# Edits to a minibinder against a DnaJ-like membrane chaperone protein

Target sequence: MHSLAAVISSKTGGGNWQQAQRGPTLEDACNVLGVKPTDDATTIKRAYRKLMSEHHPDKLVAKGLPPEMMEMAKQKAQEIQQAYELIKQQKGFK

Starting binder sequence: QPPKTKAKIKPKAKIIEFEGKKYRRTYMPDPDEYEENEIYTVYVVFDEENNLLEVYDEEGIPIAFWRPIQ

Structure prediction before any mutation:
């Protein structure tokens, strides 16, 4: 229950009629990647690359996962991508 | 899983040659981390089950995947 999508829904769903509703935090995004907000860019980039590669469909096809598990992996990869983009924006690295 | 082979490649190249075979890059999660024309020391392993040439940095973290060009 810690996906970035769930966090976004929780923060906007309860107040989705409000213009001031904020998106996910840096802390939320770091939790998605399993890093700390104080970690350096190299550490964060390595965590990102590792997670994205682990959840990539090309690495999962040979495992013969049910379609619903393949979809969950795709959703997780999207969540990881979104978290990484937020972290880059907030911490100011490329 | 066979041992990783050390190599020098340009990770941002769309086509690379490794051990006499050519490969096309199919996935690179963080291209901004790498410079277009720079050569990096990497580790390479061929994942036969997924038909992927997997490329890792010196820390063992994935950089990108390539597939054989038939």
């Amino acid at each position: 229950m810690h996906s970035l999508a769930a966090v976004i829904s929780s923060k906007t769903g309860g107040g989705n009629w409000q213009q001031a509703q904020r998106g996910p935090t840096l802390e939320d995004a770091c939790n998605v990647l399993g890093v700390k907000p104080t970690d350096d860019a190299t550490t964060i980039k390595r965590a990102y690359r590792k997670l994205m590669s682990e959840h990539h469909p090309d690495k999962l096809v040979a495992k013969g996962l049910p379609p619903e598990m393949m979809e969950m992996a795709k959703q997780k990869a999207q969540e990881i991508q979104q978290a990484y983009e937020l972290i880059k924006q907030q911490k100011g690295f490329k | 899983q066979p041992p990783k082979t050390k190599a020098k490649i340009k990770p941002k190249a769309k086509i690379i040659e490794f051990e006499g075979k050519k490969y096309r890059r199919t996935y690179m999660p963080d291209p901004d981390e790498y410079e277009e024309n720079e050569i990096y020391t990497v580790y390479v392993v061929f994942d036969e089950e997924n038909n992927l040439l997997e490329v890792y940095d010196e820390e063992g973290i994935p950089i990108a995947f390539w597939r054989p060009i038939q």

The target is a DnaJ-like membrane chaperone protein from Gammaproteobacteria, and the binder is a 70-residue minibinder. All structures and outcomes here come from computation, not from measurement.

The site is mostly helical and rich in basic residues, including Lys45, Arg46, Arg49 and Lys59, alongside Tyr48, Met52, Ser53, His56 and Asp58. In the starting design, binder Tyr27, Pro29 and Phe65 lie against this surface, while binder Asp30, Glu33, Asp47, Glu54, Asp57 and Arg67 form salt bridges with it. Each mutant is made from, and compared with, the best design so far, called the working design.

## Y27R

There is reason to expect that Y27R makes binding to the target much weaker. Binder Tyr27, on strand 3, rests against target Met52 and His56, whereas arginine finds no lasting partner. Nearby, binder Pro29 loses its backbone hydrogen bond to target Tyr48, and binder Asp30 its salt bridge to target Lys45. A flexible cation is probably a poor substitute for a ring on this basic surface. The edit is dropped.

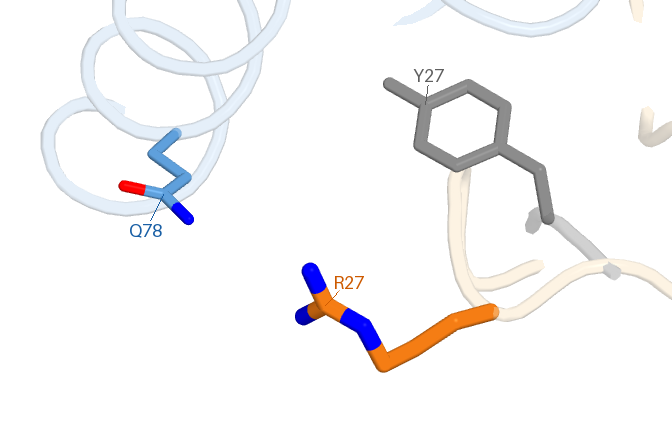
Y27R with target Gln78, the old binder laid onto the new pose (old side chain gray, new one orange, target residues blue). These views use one predicted model apiece and draw its polar contacts as dashes; a bond that most other predictions lack is treated as absent in the text.

## Y27F, P29F, N50Y and E59D

It would seem that Y27F, P29F, N50Y and E59D together leave predicted affinity far lower. Binder Phe27 keeps the tyrosine's contacts, Phe29 additionally reaches target Ser53, and Asp59 gains a salt bridge to target Arg46. However, binder Tyr50 lacks the asparagine's hydrogen bond to the backbone of target Ala62, and binder Asp30 and Asp47 lose their salt bridges to target Lys45 and Lys59. No single edit can be blamed, and the starting design stays.

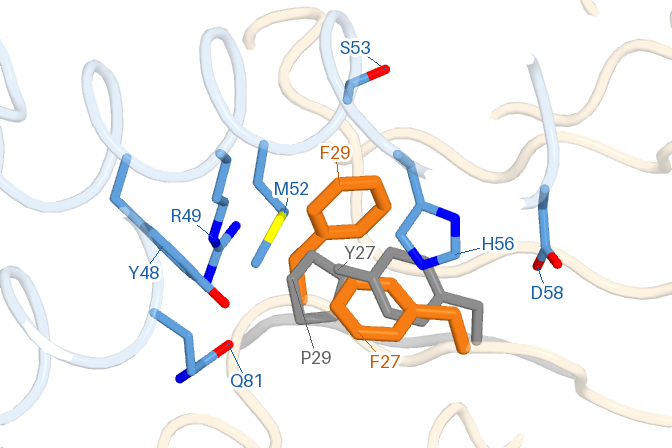
P29F and Y27F among target residues including Tyr48, Arg49, Met52 and His56.

## P29L, E33D, E59D and W66Y

The mutant with P29L, E33D, E59D and W66Y is predicted to be strongly affinity-reducing. It cannot be placed reliably on the target, so its contacts are unknown. The edits remove the binder's rigid proline beside target Tyr48 and shorten the acids that met target Lys45, Arg49 and Arg46; binder Trp66 had no stable contact. Their effects cannot be separated, and the set is dropped.

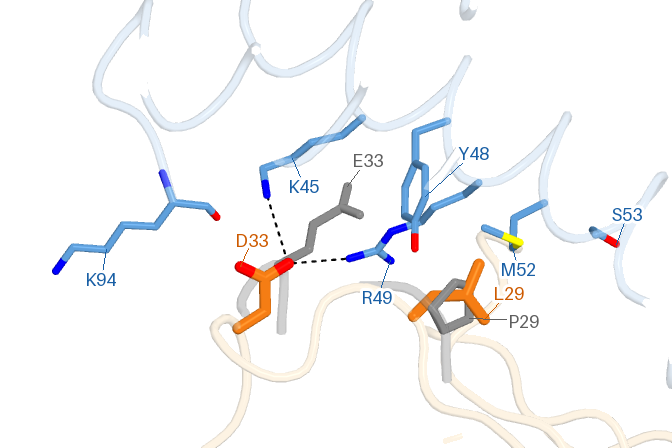
P29L and E33D with target residues including Lys45, Tyr48, Arg49 and Met52.

## A7V, Y27F, E49K and W66Y

With A7V, Y27F, E49K and W66Y, affinity for the target is expected to increase. Binder Phe27 still lies against target Met52 and His56, suggesting that the tyrosine hydroxyl is dispensable. Binder Lys49 only grazes target Ala62, which the glutamate contacted, and strand positions 7 and 66 have no lasting contact before or after.

Elsewhere, binder Asp32 now meets target Lys94, binder Leu52 meets target Lys59, and binder Asn50 hydrogen-bonds to the backbone of target Val61. The credit belongs to the group, and all four edits enter the working design.

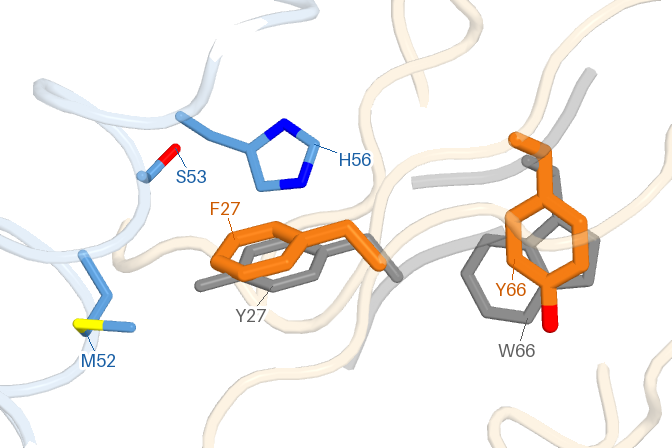
Y27F and W66Y with target Met52, Ser53 and His56.

## P29F

For P29F, binding is predicted to fall. In this binder loop, phenylalanine preserves the proline's contacts with target Tyr48, Arg49 and Met52 and adds Ser53. Binder Asp30 and Glu33 gain salt bridges, but Asp30 no longer lies against target Tyr48 and Arg49, and binder Asp32 leaves target Lys94. Proline may hold the loop in a shape that suits its neighbors, which extra bulk cannot replace. Pro29 stays.

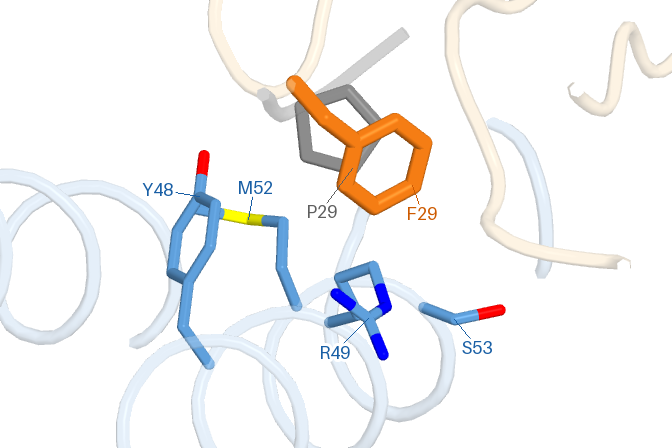
P29F beside target Tyr48, Arg49, Met52 and Ser53.

## M28I

M28I is expected to make binding neither stronger nor weaker. Neither side chain at this binder loop position touches the target consistently, which may explain the tolerance. Binder Glu33 switches its salt bridge from target Arg49 to Lys45, and binder Asn50 loses its hydrogen bond to target Val61, with no evident net cost. The working design keeps Met28.

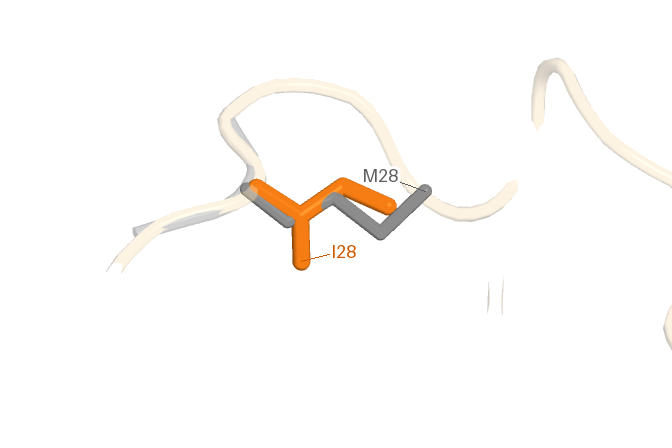
M28I, with no target residue close enough to be drawn.

## F65V

It would seem that F65V leaves modelled affinity much lower. Binder Phe65, on strand 6, spans target Ser53, His56 and Lys59, while valine reaches only His56. Binder Asn50 also loses its hold on target Lys59, Val61 and Ala62. The small branched side chain probably cannot cover the surface that the ring does. Phe65 is retained.

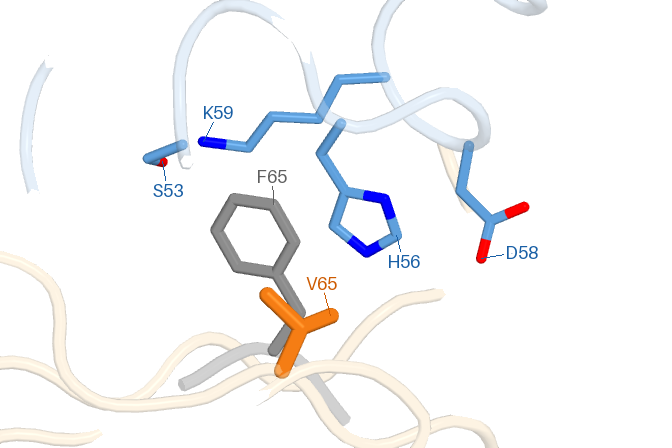
F65V with target Ser53, His56, Asp58 and Lys59.

## F27K, E33D, P62V and F65Y

The combination of F27K, E33D, P62V and F65Y is computed to be sharply affinity-reducing. No dependable bound arrangement emerges. In the binder, a charge replaces the ring facing target Met52, an acid paired with target Arg49 shortens, the proline against target Ser53 disappears, and the ring at position 65 gains a hydroxyl. Any of these could contribute, and none is kept.

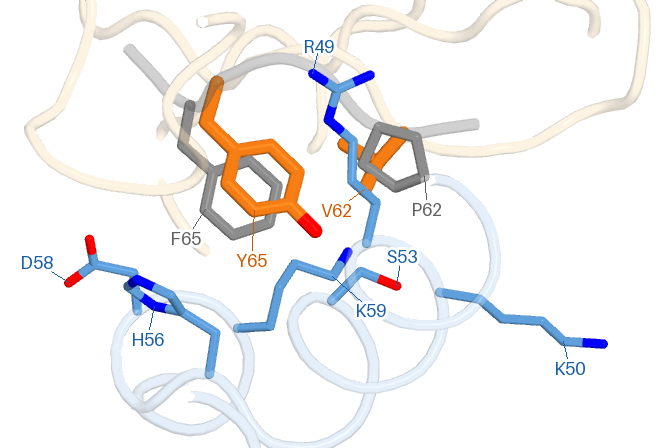
F65Y and P62V with target residues including Arg49, Ser53, His56 and Lys59.

## F27V

In the event of F27V, predicted affinity decreases steeply. Binder Phe27 covered target Met52 and His56, and with valine the whole binder lacks a trustworthy placement. Since this edit stands alone, it suggests that hydrophobicity is not enough here and that the reach or flat face of a ring matters. Phe27 stays.

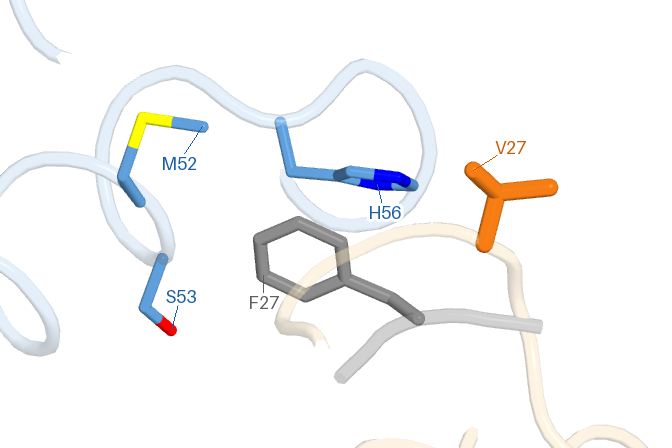
F27V laid onto the earlier design's pose, with target Met52, Ser53 and His56.

## T26E, N50Q, L52R and I61E

For T26E, N50Q, L52R and I61E, binding is expected to fall a long way. The complex is too uncertain for new contacts to be read. Binder Thr26 had hydrogen-bonded to target Asp58, which might repel a glutamate. Charges also replace binder Leu52, against target Asp58 and Lys59, and binder Ile61, against target Arg46 and Arg49. The cause is unresolved, and the working design is unchanged.

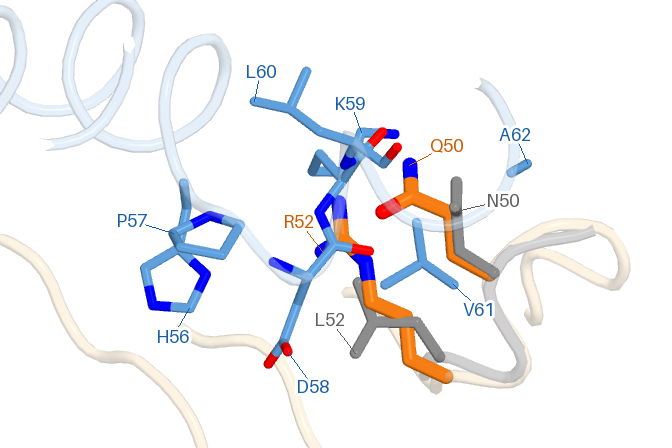
N50Q and L52R laid onto the earlier design's pose, with target His56 through Ala62.

## T26P, P29F, K49E and N50T

There is reason to expect that T26P, P29F, K49E and N50T make binding much weaker. Binder Pro26 loses the threonine's hydrogen bond to target Asp58 and may distort strand 3. Phe29 again reaches target Ser53 while binder Asp30 leaves target Tyr48. Binder Thr50 keeps contact with target Lys59 but not the hydrogen bonds to Val61 and Ala62, and binder position 49 remains peripheral. The set is discarded without isolating a cause.

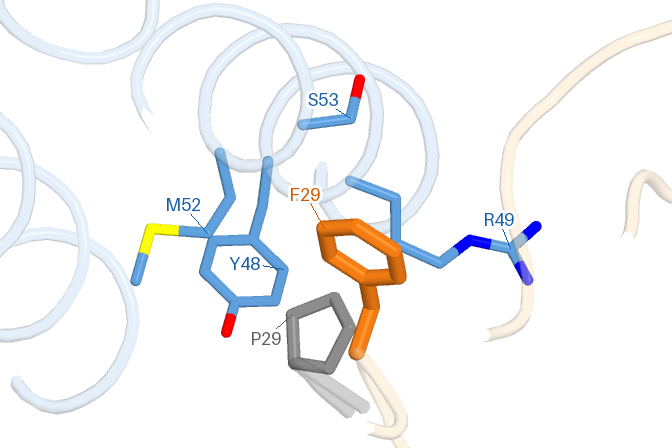
P29F in this mutant, with target Tyr48, Arg49, Met52 and Ser53.

## F27K, P29F, E33D and E54Y

F27K, P29F, E33D and E54Y appear to leave computed affinity far lower. The binder has no well-defined position on the target. It gives up the ring against target Met52 and His56 and the acid paired with target Lys59, and it carries P29F, already unfavorable alone. Several losses may combine, and the mutant is set aside.

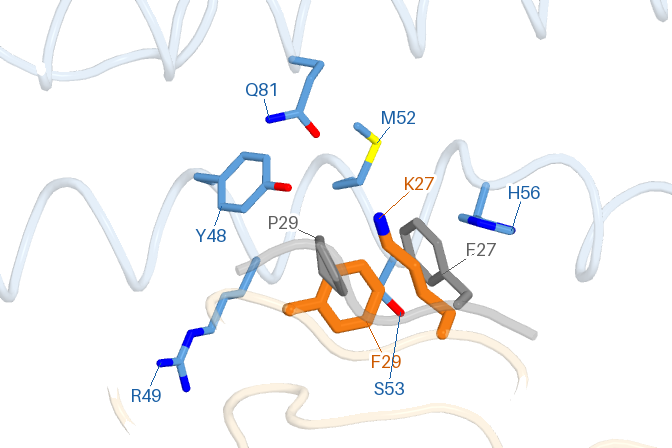
P29F and F27K with target residues including Tyr48, Arg49, Met52 and His56.

## F27L, E33D, L52M and F65N

The mutant with F27L, E33D, L52M and F65N is classed by prediction as strongly affinity-reducing. No reliable complex is obtained. Both binder rings that met target His56 are removed, a plausible cause given F27V and F65V, although the milder changes at binder positions 33 and 52 may also count. Nothing is carried forward.

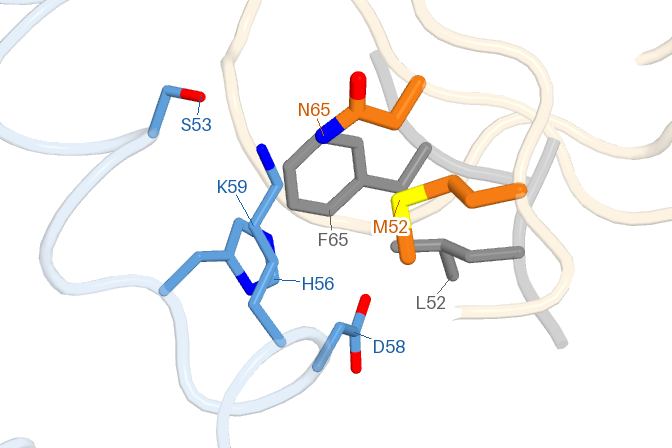
F65N and L52M with target Ser53, His56, Asp58 and Lys59.

## N50T

With N50T alone, affinity for the target is predicted to increase. In this binder loop, threonine still touches target Lys59 but gives up the asparagine's hydrogen bonds to the backbone of target Val61 and Ala62. Binder Asp57 gains a salt bridge to target Arg46, while binder Leu52 and Glu54 lose packing around target Lys59.

These contacts do not readily explain the gain, though they suggest that the hydrogen bonds were dispensable. An edit from an unfavorable combination can thus help on its own, and N50T joins the working design.

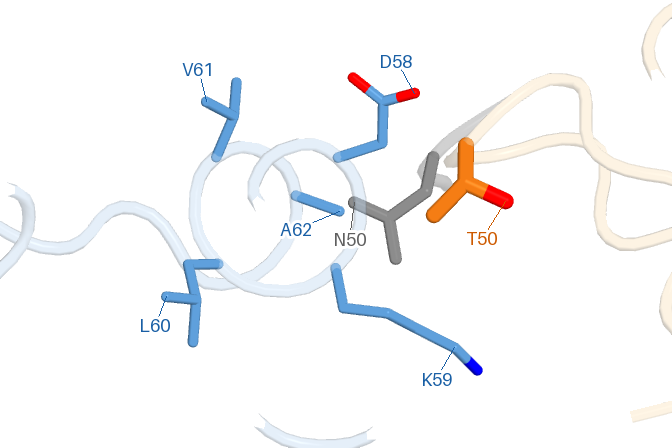
N50T beside target Asp58, Lys59, Leu60, Val61 and Ala62.

## E33M

For E33M, binding is expected to hold about level. Binder Glu33, in a loop, touched target Lys45 and paired with Arg49; methionine lies against both without a charge. Binder Glu59 takes over the salt bridge to target Arg46 from binder Asp57, and binder Ile61 loses its backbone hydrogen bond to target Arg49. Packing along the long basic side chains may offset the lost ion pair. Glu33 is kept.

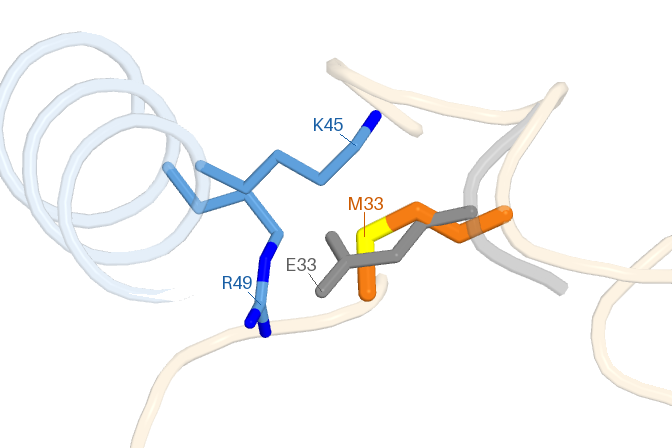
E33M with target Lys45 and Arg49.

## F27R, T50R, E59N and F65D

F27R, T50R, E59N and F65D are expected to make binding far weaker. The binder's placement is too doubtful to assign contacts. Charged residues replace both of its rings over target Ser53 and His56, an arginine replaces the threonine beside target Lys59, and the acid beside target Arg46 becomes neutral. Lost packing and poorer charge matching are both plausible. The edits are dropped.

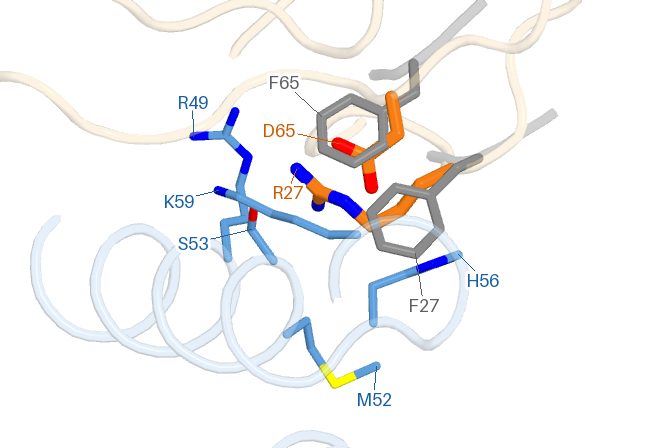
F27R and F65D with target Arg49, Met52, Ser53, His56 and Lys59.

## I63E

It would seem that I63E leaves predicted affinity lower. Binder position 63, on strand 6, only brushes target Arg49 with either side chain, so the new acid gains no salt bridge. Binder Glu33 switches from target Arg49 to Lys45, binder Ile61 loses its backbone hydrogen bond to Arg49, and binder Asp32 leaves target Lys94. The first two changes also occur in neutral mutants, so the contacts offer only a partial explanation. Ile63 stays.

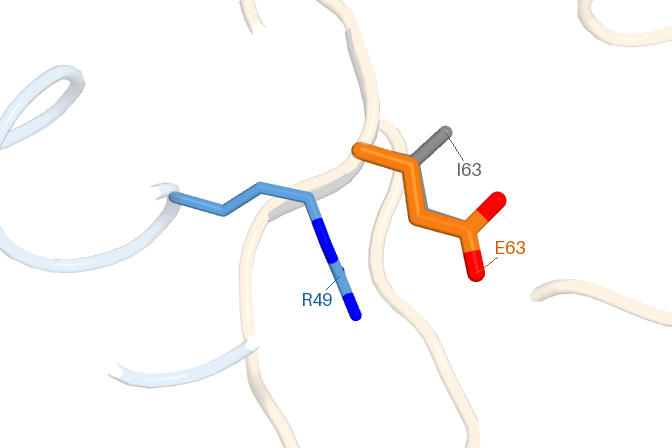
I63E with target Arg49.

## The final design: A7V, Y27F, E49K, N50T and W66Y

The best design overall carries these five edits. It is predicted to bind far better than the starting design, and its interface is modelled with confidence.

Final binder sequence: QPPKTKVKIKPKAKIIEFEGKKYRRTFMPDPDEYEENEIYTVYVVFDEKTNLLEVYDEEGIPIAFYRPIQ

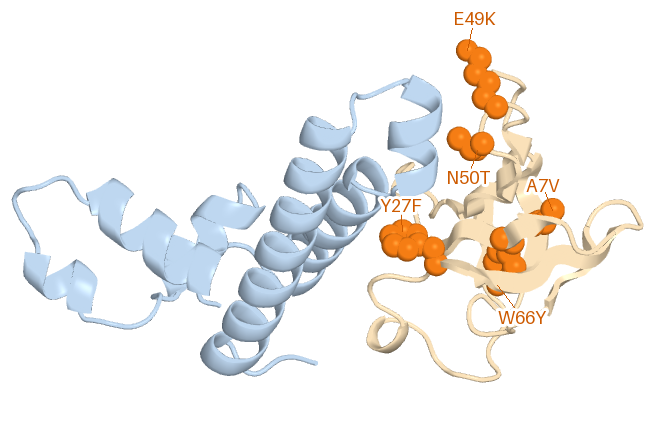
The whole final complex, with the target pale blue, the binder pale orange and side chains that differ from the start as orange spheres.

## What this target wants from a binder

The predictions favor aromatic rings at binder positions 27 and 65, together covering target Met52, Ser53, His56 and Lys59. Phenylalanine serves at both. They also favor proline at binder position 29, against target Tyr48, Arg49 and Met52, and threonine over asparagine at position 50, beside target Lys59.

Around this core, the favored design matches the target's charges. Binder Asp30 pairs with target Lys45, Glu33 with target Arg49, Asp57 with target Arg46 and Arg49, Glu54 with target Lys59, and Arg67 with target Asp58. Binder Ile61 and Pro62 add backbone hydrogen bonds to target Arg49. Most of these residues are untested individually, and position 33 accepts methionine.

The predictions argue against valine in place of either ring, arginine at binder position 27, phenylalanine at 29 and glutamate at 63. They favor keeping the aromatic core and the proline loop intact over simply adding bulk or negative charge.